# Nanobody mutations against the toxin RelE

The target is the addiction module toxin RelE from Bacilli.

Target sequence: MYELQFTQYSQEELNKLDGSKMQFVDKAFKRIKDRGMKAGQPLTGKLKHCNKLKNNKLGLRIIFRQVDNKIEVIEIVAIGSRADKEVYKEATKRISEDD

Starting nanobody binder, numbered sequentially along the chain: QVQLVESGGGLVQAGGSLRLSCAASRSGSRWFWAGWYRQAPGKQRELVADIFGSGDTLYADSVKGRFTIARDNAKNTAYLQMNSLKPEDTAVYYCNALLYDGDYQALWGQGTQVTVSS

The two are predicted to dock like this:
């Protein structure tokens, strides 16, 4: 089982979620705490050390990676139009800023 | 600002019980997760138990059947009942919670020592 941590960005996104989306996020956090990087789907390319959890019905994406013994939540986004591409681009930017 | 205050730690003989409490300093906060982590000397902090907004729970294998986590929203308090304690349960226990009080905040308590003597 794993400890979660948040970046300044994912903390802000958490603060903006409506209560109806928090039920999925609550379940997703349980999955991530239980399974770590065995939860969700691995990403590739510049995000090759990251995984995602998604809910297509709610349009939610959570991007996360392992940092030492913790799981860092990089991004929590509700997608309304397109754009797993935009989600991945933003996550890549956030990881690069931590470098 | 909301703070988490832990209590209920102490010294107990093996086979004994303790109940840890984690209280939010402001009433009216909504709890999402509440849980305990523990850190023994020379070891990394590990998740022991969580209770989620749904009421679902998560336990480390080492404590299943011995520890029970619960939440009392009316008292803004989470509890860890620890039964059948073993010397290997000796650690500092930290409360961690995700609370809503106008914003979602992930907060840590200061820690409470649990020492199990043989």

All structures and binding outcomes here are predictions, with no affinity measurements behind them.

## Candidate 1: F32L and G53D

Q: What is the expected binding outcome of the binder mutations F32L and G53D?

A: Probably unchanged binding, so the starting design remains the parent sequence. In CDR1, phenylalanine 32 touches target M22, while leucine also reaches D26 and F29. In CDR2, D53 keeps glycine's backbone hydrogen bond to target D26. Placing one acid near another might offset a gain from leucine, but the pair cannot show this.

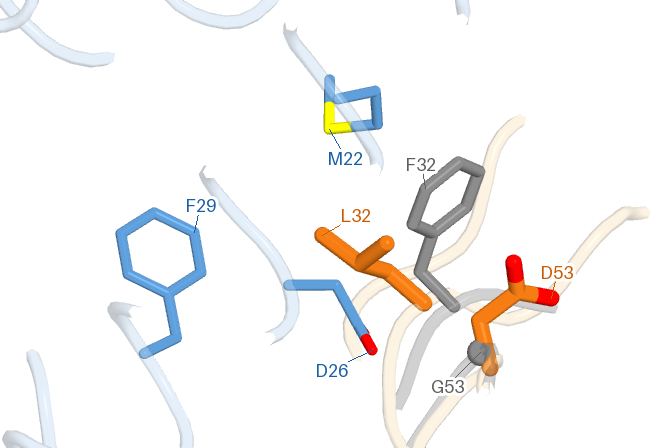
F32L and G53D with target M22, D26 and F29, showing old side chains in gray, new ones in orange and target residues in blue. In every panel, a dashed line is a polar contact in that particular model; the text goes by what most predictions agree on, which may be fewer bonds.

## Candidate 2: D103R and Y104W

Q: Do D103R and Y104W in CDR3 reduce the binder's affinity for the target?

A: No, predicted affinity increases, and this becomes the parent sequence. D103 rests against target N15, whereas arginine only grazes Q11 and N15. Tryptophan keeps tyrosine's contacts with target L14, N15 and M22 and the backbone hydrogen bond to N15, but loses the one to Q11. Binder Y37 gains a hydrogen bond to target K33. The larger ring may cover the nonpolar L14 and M22 better, though either mutation could be responsible.

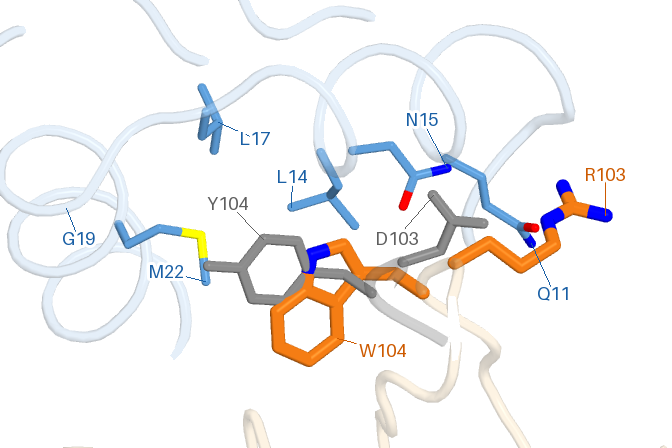
Y104W and D103R with target Q11, L14, N15, L17, G19 and M22.

## Candidate 3: W33F

Q: If we introduced W33F in CDR1, should we expect the binder to improve?

A: Yes, improvement is expected, and F33 joins the parent sequence. Tryptophan contacts target L4, F6, F29 and K33, and phenylalanine keeps all but L4. A lost contact does not explain a gain, but the smaller ring may fit more comfortably in this largely hydrophobic patch between strand and helix.

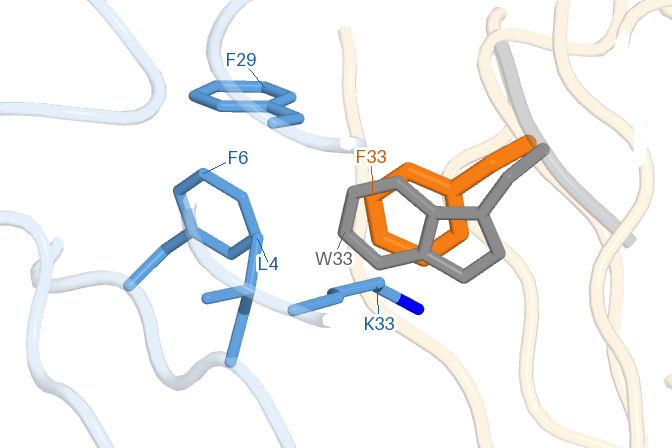
W33F with target L4, F6, F29 and K33.

## Candidate 4: G53S

Q: What is the expected binding outcome of G53S in CDR2?

A: Probably unchanged binding, and the parent sequence stays. Serine's side chain hydrogen-bonds to target D26 in place of glycine's backbone, but neighbouring binder S54 loses its bonds to that aspartate. Binder F52 also shifts from target F29 to D26. The loop seems to exchange contacts without a net gain.

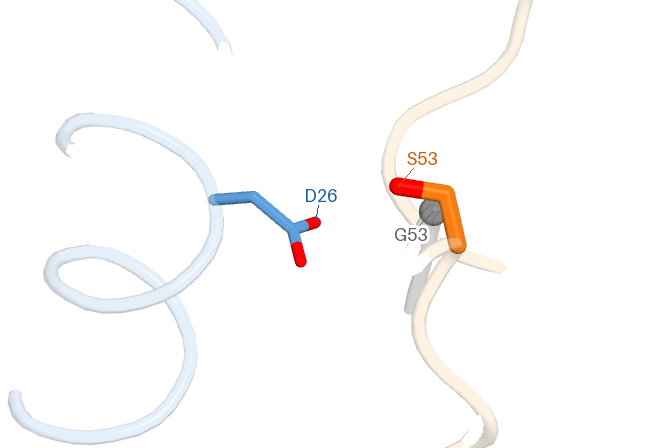
G53S with target D26.

## Candidate 5: F52Q

Q: Does F52Q in CDR2 reduce the binder's affinity for the target?

A: Yes, predicted affinity falls sharply, so F52 stays. Its ring lies against F29, K30 and K33 on a target helix. Glutamine retains only K30 and adds a hydrogen bond to the backbone of target D26. Binder Y37 loses its bond to target K33, and binder S54 its backbone bond to D26. A flexible amide probably cannot replace a flat ring against F29 and the lysines' hydrocarbon stems.

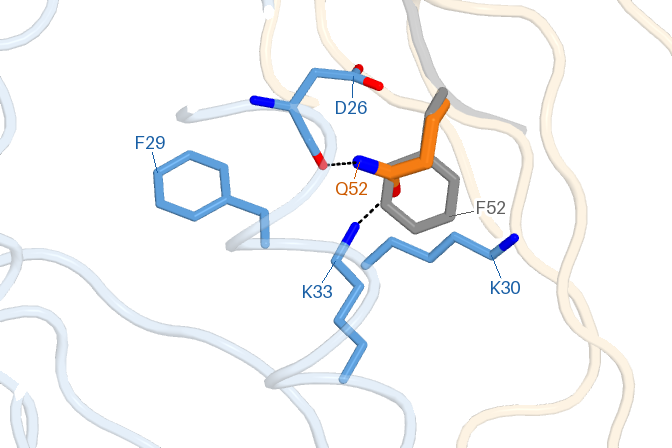
F52Q with target D26, F29, K30 and K33.

## Candidate 6: F32L, A34V, T57L and A106N

Q: If we introduced F32L, A34V, T57L and A106N, should we expect the binder to improve?

A: Yes, improvement is expected, and all four enter the parent sequence. In CDR3, A106 makes a backbone hydrogen bond to target Q11; asparagine instead bonds to the backbone of target L4 and touches F6, reaching an exposed strand. Leucine 32 keeps target M22, D26 and F29 but gives up L14 and V25. Binder position 34 has no lasting target contact, and 57 only brushes target K30, before or after.

Elsewhere, binder W104 regains the backbone bond to target Q11, binder Q44 reaches I71, F33 trades target F6 for L4, and F52 leaves target F29. N106 is a plausible contributor, but no candidate isolates it.

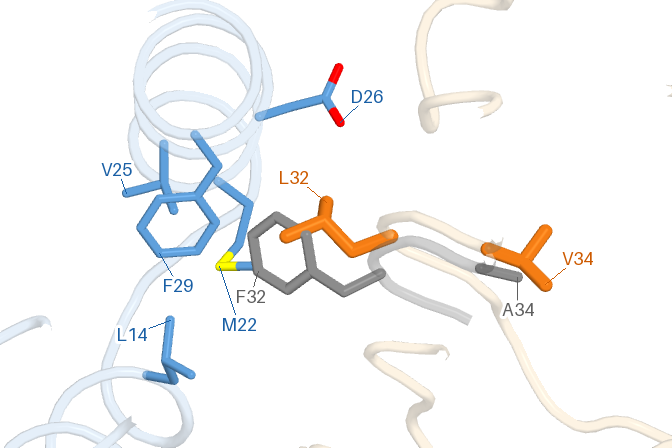
F32L and A34V with target L14, M22, V25, D26 and F29.

## Candidate 7: D101Y

Q: What is the expected binding outcome of D101Y in CDR3?

A: Probably unchanged binding, so D101 stays. Neither residue holds a contact with the target, which likely explains why such different chemistry matters so little. Binder S54 loses its side-chain hydrogen bond to target D26 at no evident cost.

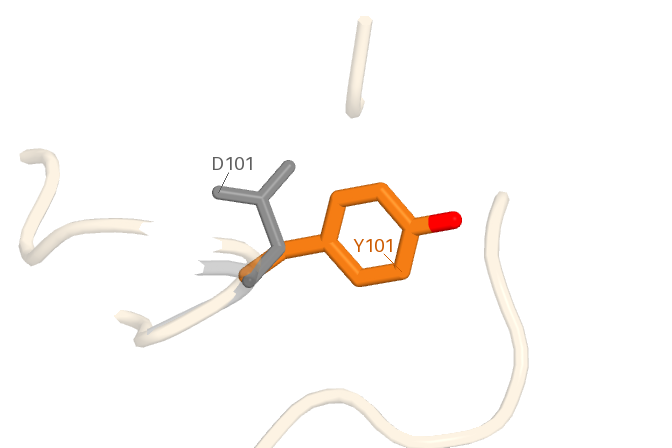
D101Y, with no target residue close enough to be drawn.

## Candidate 8: L32H

Q: Does L32H in CDR1 reduce the binder's affinity for the target?

A: Yes, predicted affinity decreases, so L32 stays. Histidine keeps leucine's contacts with target M22 and D26 and adds a hydrogen bond to D26, which binder F52 now also touches. However, it loses target F29. Since leucine and phenylalanine both serve here, hydrophobic contact seems worth more than the new polar bond.

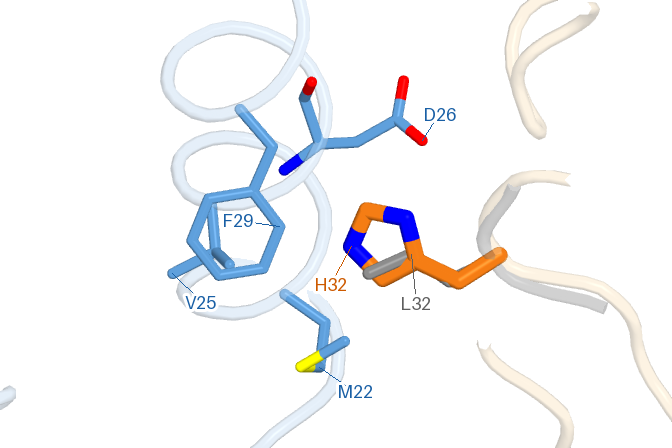
L32H with target M22, V25, D26 and F29.

## Candidate 9: W31F and G53S

Q: If we introduced W31F and G53S, should we expect the binder to improve?

A: No, expect no meaningful change; the parent sequence stays. Neither ring at CDR1 position 31 engages the target consistently. S53 keeps the backbone hydrogen bond to target D26 and adds a side-chain bond, but binder S54 loses its own side-chain bond there, again suggesting an exchange. Binder Y37 gains a bond to the backbone of target Y2 and F52 touches D26, while W104 loses its bond to target Q11.

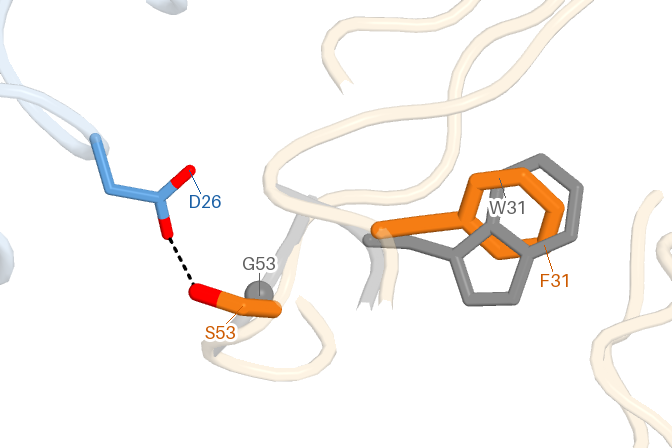
G53S and W31F with target D26.

## Candidate 10: D50S and S54L

Q: What is the expected binding outcome of D50S and S54L in CDR2?

A: Probably greatly diminished binding, so both are dropped. The candidate cannot be placed reliably on the target, leaving its contacts unknown. In the parent sequence, D50 forms a salt bridge with target K33, and S54 hydrogen-bonds to target D26 through backbone and side chain. Serine lacks the charge and leucine lacks the hydroxyl, so either could contribute.

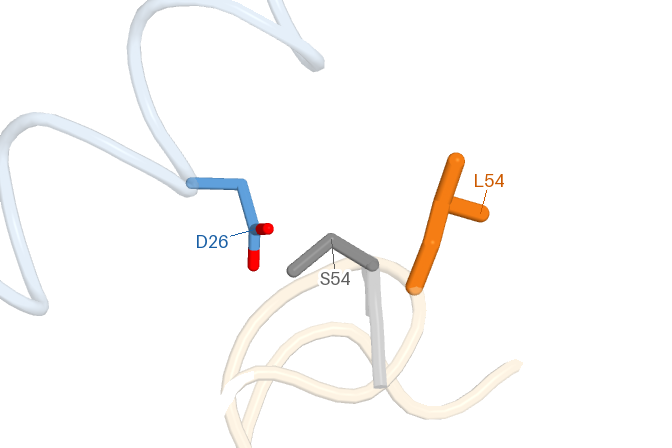
S54L with target D26, the candidate laid onto the parent sequence's pose.

## Candidate 11: F33I, D56Q, W104T and N106G

Q: Do F33I, D56Q, W104T and N106G reduce the binder's affinity for the target?

A: Yes, predicted affinity drops steeply, and none is kept. Isoleucine 33 retains target F29 but loses L4 and K33. Glutamine 56 touches target K27 and K30 and hydrogen-bonds to D26, but gives up the K30 salt bridge. Threonine 104 meets only target Q8, abandoning Q11, L14, N15 and M22, and glycine 106 loses the target strand. Binder F52 gains target D26 and F29, while Q44 leaves K70 and I71. Losing so much aromatic surface probably hurts, but the blame cannot be divided.

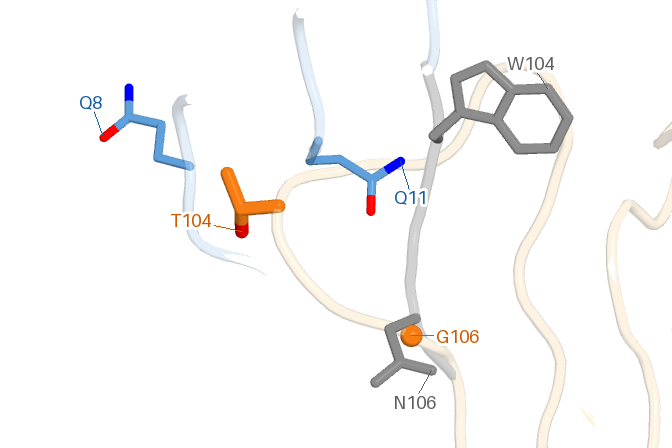
W104T and N106G with target Q8 and Q11, the old binder laid onto the new pose.

## Candidate 12: F52R and L98F

Q: If we introduced F52R and L98F, should we expect the binder to improve?

A: No, expect a large decline; the parent sequence stays. No dependable binding arrangement emerges. Arginine would put positive charge where F52 meets target K30 and K33. In CDR3, L98 nestles among target F6, L14 and F29, where phenylalanine might be too bulky. Repulsion and crowding are both possible, and neither is tested alone.

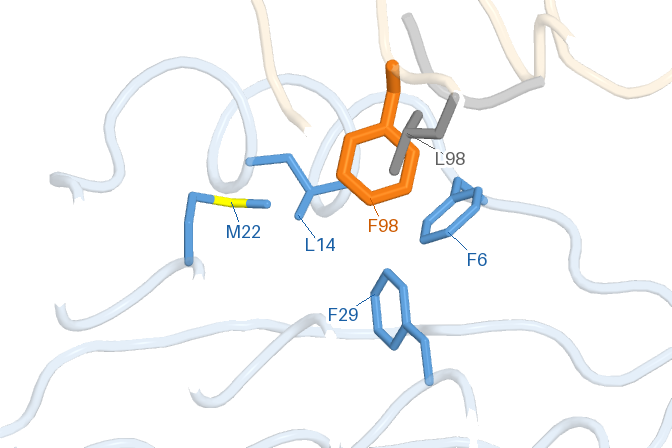
L98F with target F6, L14, M22 and F29.

## Candidate 13: D50P, F52Y, D56N and L98P

Q: What is the expected binding outcome of D50P, F52Y, D56N and L98P?

A: Probably much weaker binding, so none is adopted. The candidate's position on the target is uncertain. D50P and D56N remove the charges that pair with target K33 and K30. The prolines may also distort the binder's backbone, and one replaces the leucine against target F6, L14 and F29. F52Y preserves a ring, and its effect cannot be separated here.

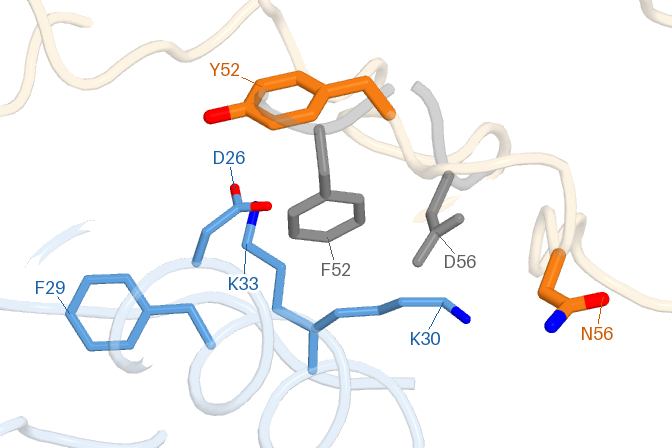
F52Y and D56N with target D26, F29, K30 and K33, the candidate laid onto the parent sequence's pose.

## Candidate 14: F52Y and R103H

Q: Do F52Y and R103H reduce the binder's affinity for the target?

A: No, predicted affinity holds steady, and the parent sequence stays. Tyrosine lies against target K30 and K33 as phenylalanine does, suggesting that the ring matters and the hydroxyl is tolerated. Arginine 103 skims target Q11 and N15, and histidine skims only N15. Nearby contacts shift at no evident net cost, including the loss of binder W104's bond to target Q11.

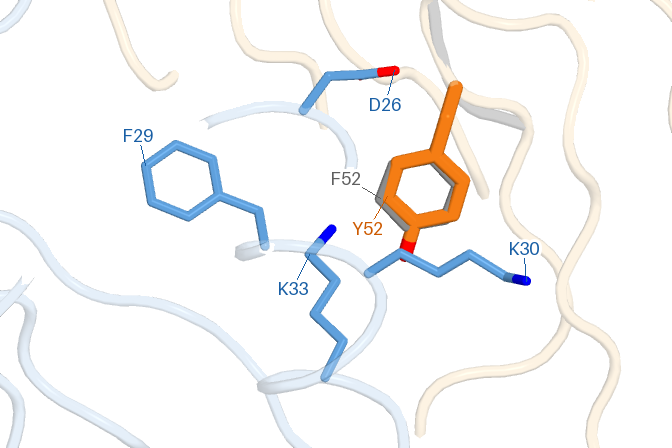
F52Y with target D26, F29, K30 and K33.

## Candidate 15: L32P, F33L, F52W and L57Q

Q: If we introduced L32P, F33L, F52W and L57Q, should we expect the binder to improve?

A: No, expect a severe decline; all four are dropped. The modelled complex is too uncertain to read contacts from. Proline may bend CDR1 where L32 meets target M22, D26 and F29, and leucine 33 removes the ring against target L4, F29 and K33. Tryptophan 52 may crowd target K30 and K33, while L57 has little contact to lose. No single cause can be assigned.

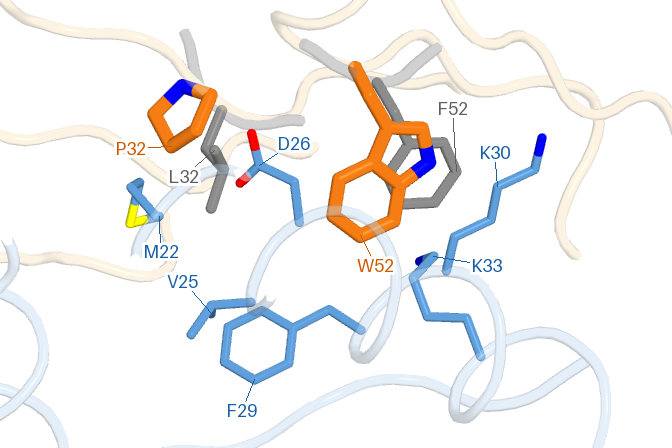
F52W and L32P with target M22, V25, D26, F29, K30 and K33.

## Candidate 16: Y100F

Q: What is the expected binding outcome of Y100F in CDR3?

A: Probably unchanged binding, so Y100 stays. Neither ring makes a persistent target contact, so the hydroxyl appears dispensable.

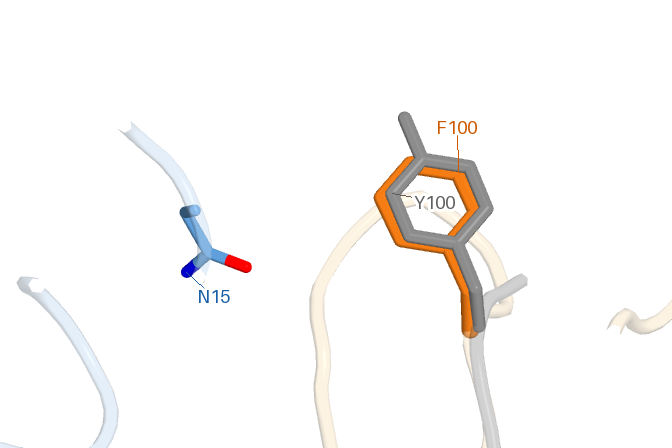
Y100F with target N15.

## What RelE wants from a binder

The best design overall is candidate 6, carrying F32L, W33F, A34V, T57L, D103R, Y104W and A106N. It is predicted to bind far better than the start, with a confidently modelled interface.

Final sequence: QVQLVESGGGLVQAGGSLRLSCAASRSGSRWLFVGWYRQAPGKQRELVADIFGSGDLLYADSVKGRFTIARDNAKNTAYLQMNSLKPEDTAVYYCNALLYDGRWQNLWGQGTQVTVSS

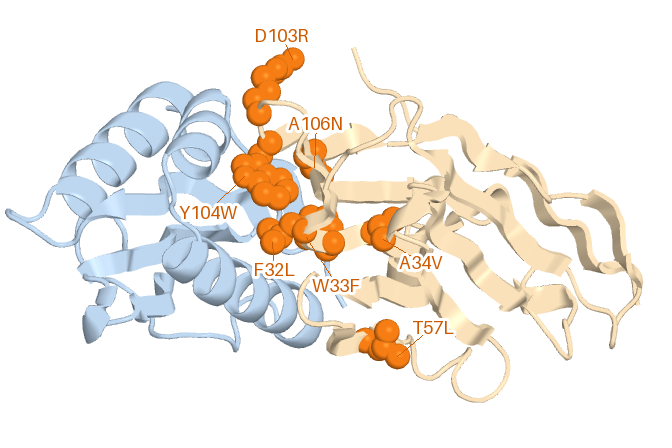
The final complex, with the target pale blue, the binder pale orange and side chains that differ from the start as orange spheres.

The predictions favor hydrophobic cover for target L4, F6, L14, M22 and F29. The binder supplies it with leucine or phenylalanine at 32, phenylalanine in preference to tryptophan at 33, leucine at 98 and a large aromatic at 104. Against target K30 and K33, they favor phenylalanine or tyrosine at 52, flanked by aspartates at 50 and 56, though those charges are never tested alone.

Polar contacts complete the modelled interface: binder G53 and S54 bond to target D26, N106 to the L4 backbone, and framework Y37 and R45 to K33 and E3 respectively. Binder positions 31, 53, 100, 101 and 103 tolerate the alternatives tried.

The predictions argue against trading nonpolar contact at 32 or 52 for a hydrogen bond. With less certainty, they also disfavor interface prolines, removing the aspartates that face the lysines, and changing the size of several hydrophobic side chains at once.